Side-chain substitutions in a minibinder against KstR2

The target was the HTH-type transcriptional repressor KstR2 from Ferrimicrobium acidiphilum, or possibly one domain of it: MVDSAADERRQEIASLAVSRFALRGFDGTSMNDLARHVGLSKAGIYHYFPSKEAILFEALLGYSERLLVTVLDAVDGGGEPSERLGRVVEAILYLYQDADAYHQAQINDLARLSESEQEVIRNNERQVDALMFVKSRE

The starting design was a 68-residue minibinder: SLIEEMKSTAREFARLLEEAKSSSDSEDLEEALEEIEDKLIDLFSEYFKEIRKKSEKKKKKKKKKKKK

Computed backbone of the complex, before any changes:
Amino acid sequence: MVDSAADERRQEIASLAVSRFALRGFDGTSMNDLARHVGLSKAGIYHYFPSKEAILFEALLGYSERLLVTVLDAVDGGGEPSERLGRVVEAILYLYQDADAYHQAQINDLARLSESEQEVIRNNERQVDALMFVKSRE
Amino acid sequence: SLIEEMKSTAREFARLLEEAKSSSDSEDLEEALEEIEDKLIDLFSEYFKEIRKKSEKKKKKKKKKKKK
Repeated sequence: MVDSAADERRQEIASLAVSRFALRGFDGTSMNDLARHVGLSKAGIYHYFPSKEAILFEALLGYSERLLVTVLDAVDGGGEPSERLGRVVEAILYLYQDADAYHQAQINDLARLSESEQEVIRNNERQVDALMFVKSRE
Repeated sequence: SLIEEMKSTAREFARLLEEAKSSSDSEDLEEALEEIEDKLIDLFSEYFKEIRKKSEKKKKKKKKKKKK
């Protein structure tokens, strides 16, 4: 059995949960509410995640990693500097279309995670910023 | 909003870049491209900074409550 199927399920649950957090607030959303929302039993959701905080981390980590990979791919595609910047901007704005819940969670809820978890997410964001600023202009 | 400004600036950048491909002789067009590229980078950097600043404000508020 391939680990990627379980990872995809975890990310799917996390994506749905973060939208729920944005709509109803983190404190206003229970694990039981999330289980019903994603079509799982209470035991079923606990099989994937021990807590709401673990779900939040998975969602924020997954989003920041997708952003970084997308930007790296756009930068590594070659071409003139202006064309690279155009691909980076387009890729980021494409992801931002569906990112309101993730940005809300970063603003409102990042501090609920451990300091090391917070730093992993912030480090990915710093890498994106650096790639945009430096690599796009070369 | 900052997001709307990022979107409208990105659209103008795409238009200028396409115009530059069809008209390769304009120094004014190259200067306009440089200006809008700088603006884009500043807007996107400002957006990242705003998220970071708001998150840090929330973190500081939680620390003050705990010290009470």

The site was helical, with a hydrophobic stretch (target L85, V89, I92, L93, Y96, V128 and M132) bordered by polar residues such as S82, H103 and D129. The binder laid two helices across it, and the lysine-rich end of helix 2 reached target Q106 to R112. All structures and outcomes here were computed, and none was confirmed by experiment. Each candidate was built on and compared with the parent, meaning the best design up to that point.

The first candidate carried K53D, at a helix 2 lysine with no lasting target contact. The predicted change in binding was an increase, and this became the parent. D53 also stayed off the target, though binder I3 now rested on target Y96. Easing repulsion among nearby lysines may have helped, but the contacts gave no direct explanation.

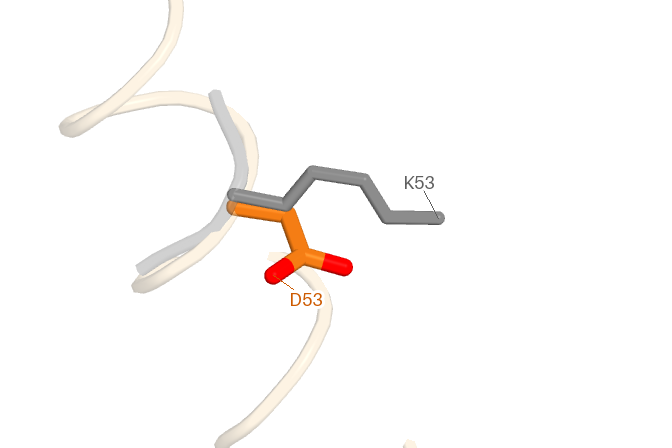
K53D, with the old side chain gray and the new one orange; target residues, blue in the close-ups, were too distant to draw here. Dashes in these pictures mark polar contacts in a single prediction; the text counts only contacts that most of the models share.

K66S replaced another lysine away from the interface, near the end of helix 2. Modeling suggested that the binder retained its affinity, so the parent stayed. Serine found no partner either.

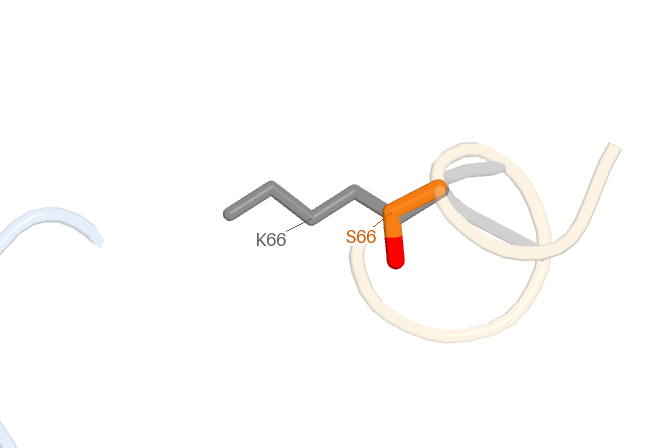
K66S, with no target residue near enough to draw.

The next candidate combined E5R and A14L in helix 1 with L40F and R52E in helix 2. L40 had rested on target V89 and R52 had grazed D129, while E5 and A14 had no steady partners. Following these substitutions, the target was expected to be bound better, and all four were carried forward. L14 reached target G86, V89 and E90, and F40 added M132 while keeping V89. R5 and E52 made no lasting contact. The larger hydrophobic side chains probably filled spare room around V89, although no substitution was tested alone.

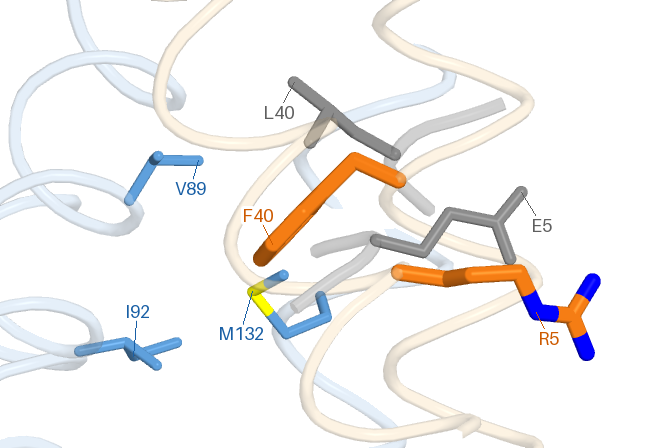
L40F and E5R, with target V89, I92 and M132.

F13Y was paired with K59R. In helix 1, F13 had covered target L85, G86 and V89; in helix 2, K59 had touched A111 and formed a salt bridge with E115. The pair was predicted to hurt binding badly. Y13 hydrogen-bonded to the target S82 backbone but left L85 and V89, while R59 lost A111 and E115 and stayed near the like-charged R122. Either loss could have mattered.

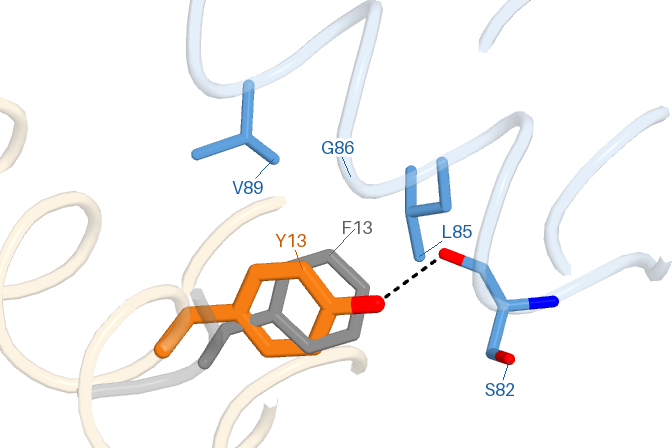
F13Y, with target S82, L85, G86 and V89.

F13Y then came with E37Q, at a helix 2 glutamate that had hydrogen-bonded to target S82 and leaned on L85. The computed effect on binding was a large decrease. Y13 again bonded to the S82 backbone, this time keeping L85 and V89, while Q37 traded S82 for the backbone of target S136. The tyrosine hydroxyl may have disturbed the fit around S82, since both Y13 candidates lost the bond from binder position 37 to that serine.

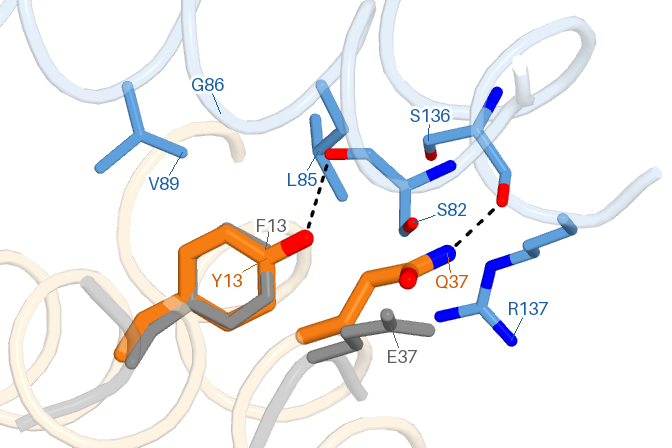
F13Y and E37Q, with target S82, L85, G86, V89, S136 and R137.

F13L and F48I replaced both the ring over target L85, G86 and V89 and a helix 2 ring lying against target L67, E125, V128 and D129. Modeling suggested a severe loss of affinity. L13 kept only V89, and I48 merely brushed Y96, E125 and D129. Thinner packing was a plausible cause, though the two effects could not be separated.

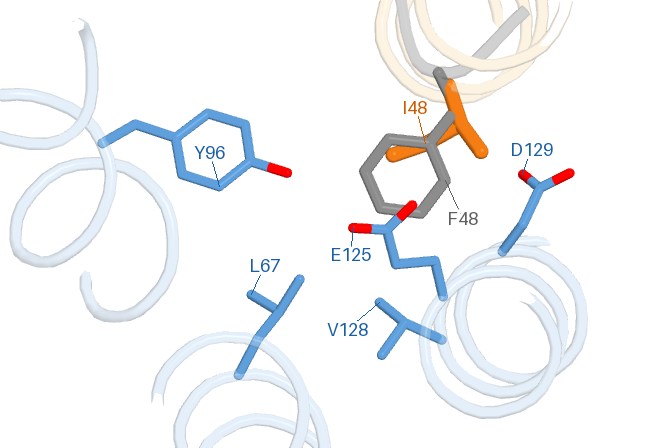
F48I, with target L67, Y96, E125, V128 and D129.

Another candidate carried A10R, F44Y, F48Y and I51V. In helix 1, A10 had touched target L93. Along helix 2, F44 had sat on I92, V128 and M132, F48 on the patch around D129, and I51 on H103 and Q106. The target was expected to be bound far worse than by the parent. The binder could not be placed reliably, so there were no new contacts to read; putting charge and hydroxyls against hydrophobic surface may have been the trouble.

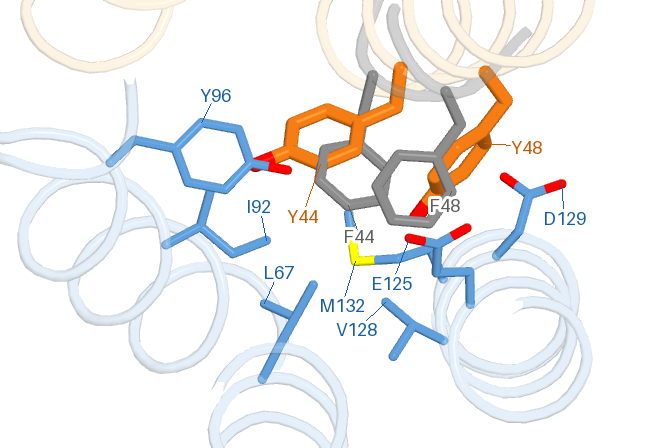
F44Y and F48Y laid onto the parent's pose, with target residues including I92, V128, D129 and M132.

F13R, E37M, I41A and S55G came together. F13 and E37 had held the region around target L85, while in helix 2 I41 had touched S136 and S55 had hydrogen-bonded to the Q106 backbone. The set was predicted to hurt binding greatly, and no trustworthy arrangement of the complex emerged. A charge on hydrophobic surface, lost hydrogen bonds and a helix-loosening glycine were all possible reasons.

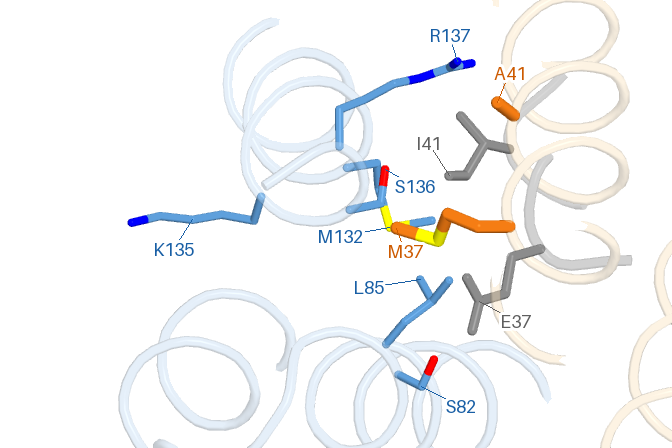
E37M and I41A laid onto the parent's pose, with target residues including S82, L85, M132 and S136.

M6L and K54M altered a helix 1 contact with target Y96 and a helix 2 contact with I107. Predicted binding was essentially unchanged, and the parent was kept. Both new residues held the same partners, which suggested that a stretch of aliphatic side chain sufficed at each.

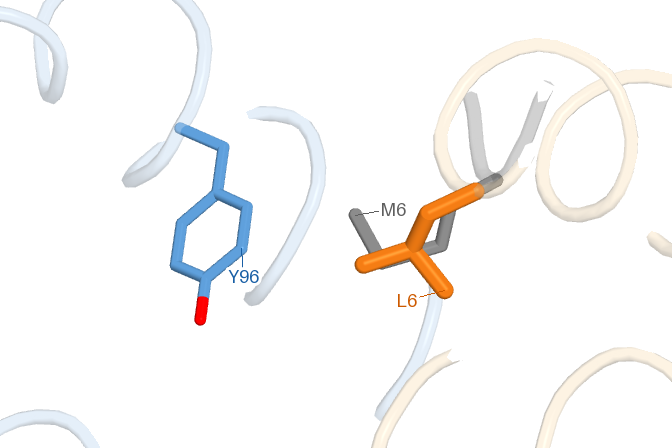
M6L, with target Y96.

F48D alone replaced the ring against target L67, E125, V128 and D129. Modeling suggested that the binder lost much of its affinity. D48 sat near the acidic E125 and D129, and the binder shifted, losing contacts with target S82 and S136. Charge repulsion, along with lost hydrophobic contact, was the likely cause.

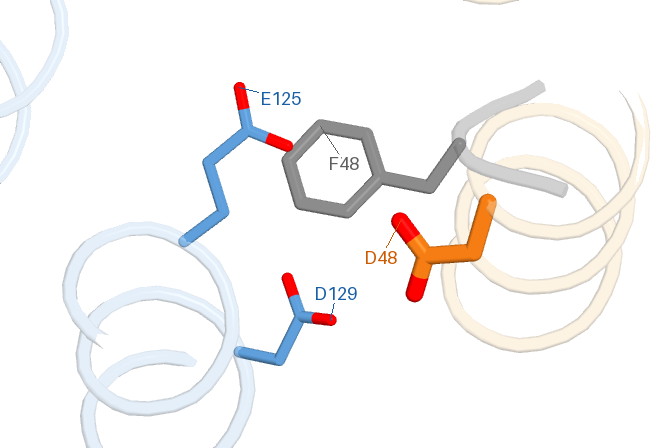
F48D, with the parent laid onto the new pose beside target E125 and D129.

Next came L17R, F48V, S55Q and K62L. L17 in helix 1 had touched target S82, F48 the patch around D129, and S55 the Q106 backbone, while K62 in helix 2 had lain near the like-charged R112. Following these substitutions, the target was expected to be bound worse. R17 bonded to the G86 backbone, Q55 kept Q106 and added L110, and L62 had no steady partner. V48 only skimmed the target, and binder F13 and L14 lost some packing, which perhaps outweighed the gains.

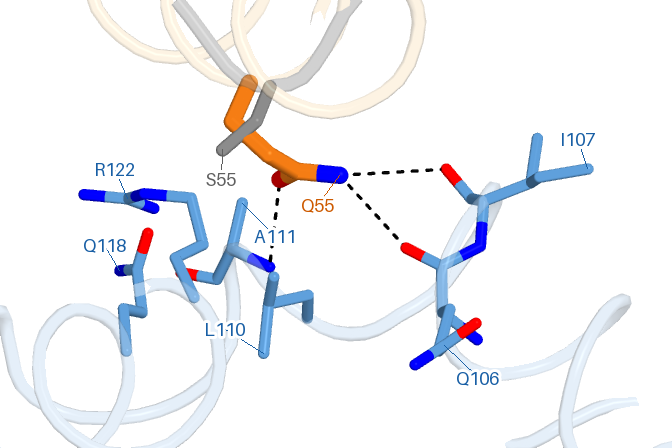
S55Q, with the parent laid onto the new pose, near target residues including Q106, I107 and L110.

L17K, D38Y, F44Y and S55Y were tried together. L17 had touched target S82, D38 in helix 2 had formed a salt bridge with R137, F44 had covered I92, V128 and M132, and S55 had bonded to Q106. The combination was predicted to hurt binding severely, and the binder's placement was uncertain. Both candidates containing F44Y ended this way, hinting that a hydroxyl suited that hydrophobic patch poorly, though it was never isolated.

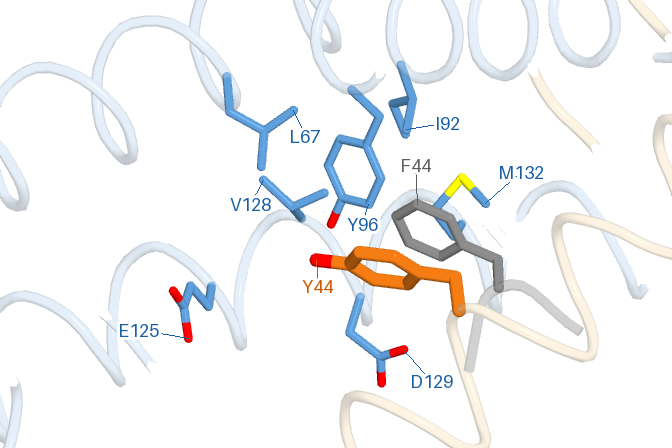
F44Y, with target residues including I92, Y96, V128 and M132.

S23N, at a loop residue off the interface, accompanied F48L, at the ring against target L67, E125, V128 and D129. The predicted change in binding was an increase, making this the new parent. N23 stayed clear of the target and L48 touched only D129, but binder F44 gained target Y96 and binder K59 bonded to Q118. Leucine, still hydrophobic but shaped unlike the beta-branched isoleucine and valine, may have let helix 2 settle better. A contribution from the loop could not be excluded.

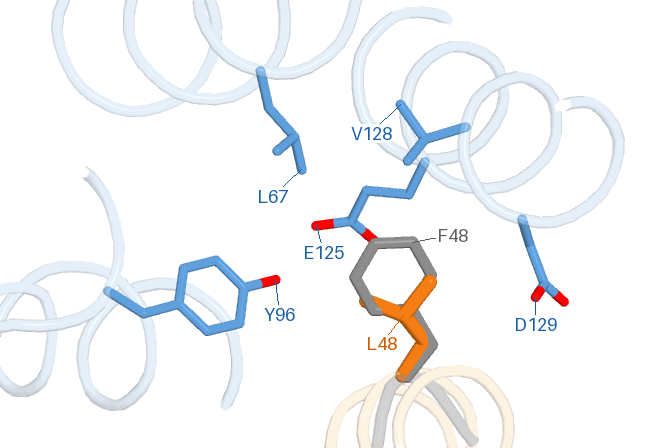
F48L, with target L67, Y96, E125, V128 and D129.

R11N, at a helix 1 residue grazing target L93, was combined with K66S at the free end of helix 2. Modeling suggested that affinity was retained, and the parent stood. N11 still only grazed L93 and S66 had no partner, consistent with both positions being peripheral.

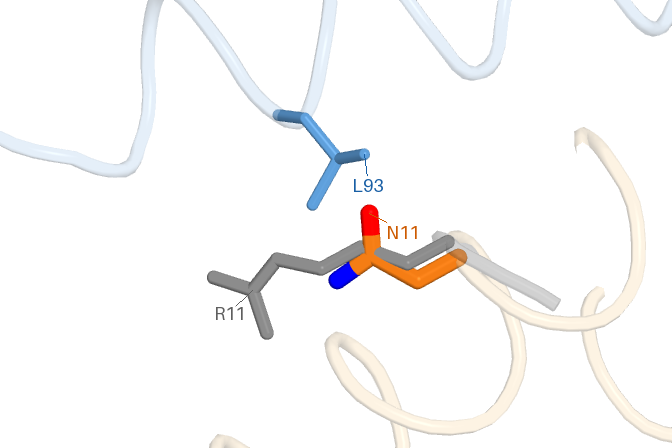
R11N, with target L93.

K21Q and I51L changed a helix 1 lysine in marginal contact with target E83 and the isoleucine on H103 and Q106. Afterward, the target was expected to be bound far worse. L51 exchanged H103 for I107, while binder L14 lost target V89 and binder D38 lost its salt bridge with R137. Such scattered losses suggested a disturbance across the interface.

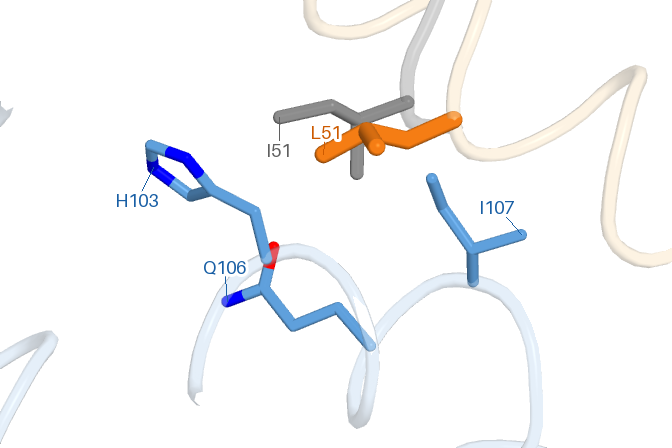
I51L, with target H103, Q106 and I107.

K21Q was also made alone, again removing the charge near target E83. It was predicted to hurt binding sharply, so I51L was not needed to explain the previous drop. Q21 still brushed E83, but binder F44 lost target I92 and Y96, and binder Y47 lost Y96. Longer-range attraction to E83 may have helped position the binder, though the slight local contact did not explain so large an effect.

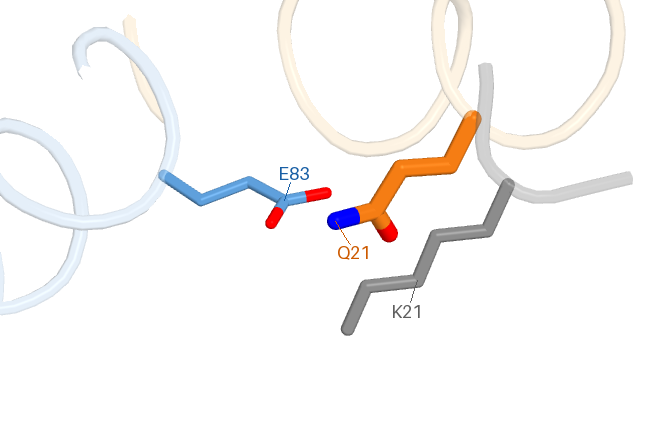
K21Q, with target E83.

K66S was tried alone on the current parent, where K66 still had no steady partner. The computed change in binding was negligible, and the parent remained. S66 stayed off the target. Binder D38 lost its salt bridge with target R137, which suggested that this bridge was dispensable.

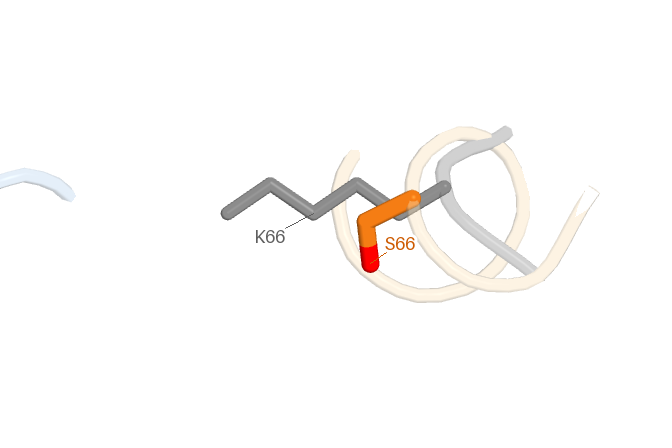
K66S, with no target residue within drawing distance.

The best design overall carried E5R, A14L, S23N, L40F, F48L, R52E and K53D, and was predicted to bind far better than the start, with a confidently modeled interface: SLIERMKSTAREFLRLLEEAKSNSDSEDLEEALEEIEDKFIDLFSEYLKEIEDKSEKKKKKKKKKKKK

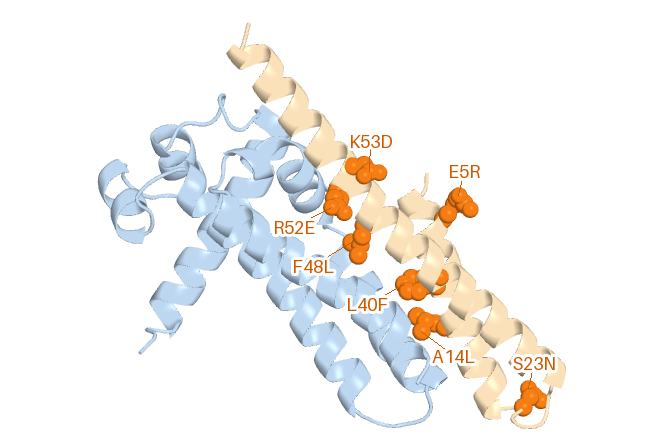
The whole final complex, with the target pale blue, the binder pale orange and the side chains that differ from the start as orange spheres.

The predictions favored a broad hydrophobic face: binder F13 and L14 over target G86 and V89, F40 and F44 over I92 and M132, and I3, M6 and Y47 around Y96. At binder position 48, beside target E125 and D129, the preferred design had leucine, whereas candidates with isoleucine, valine or tyrosine fell behind, each alongside other substitutions. Around this face, the favored design kept polar partners, with binder E37 on target S82, S55 on the Q106 backbone, K59 on E115 and K21 near E83. Binder positions 6, 11, 54 and 66 tolerated the replacements tried.

The clearest things to avoid, each predicted from a single substitution, were aspartate at binder position 48 and glutamine in place of K21. On the weaker evidence of combined substitutions, the predictions also disfavored replacing F13 or adding a hydroxyl to F44.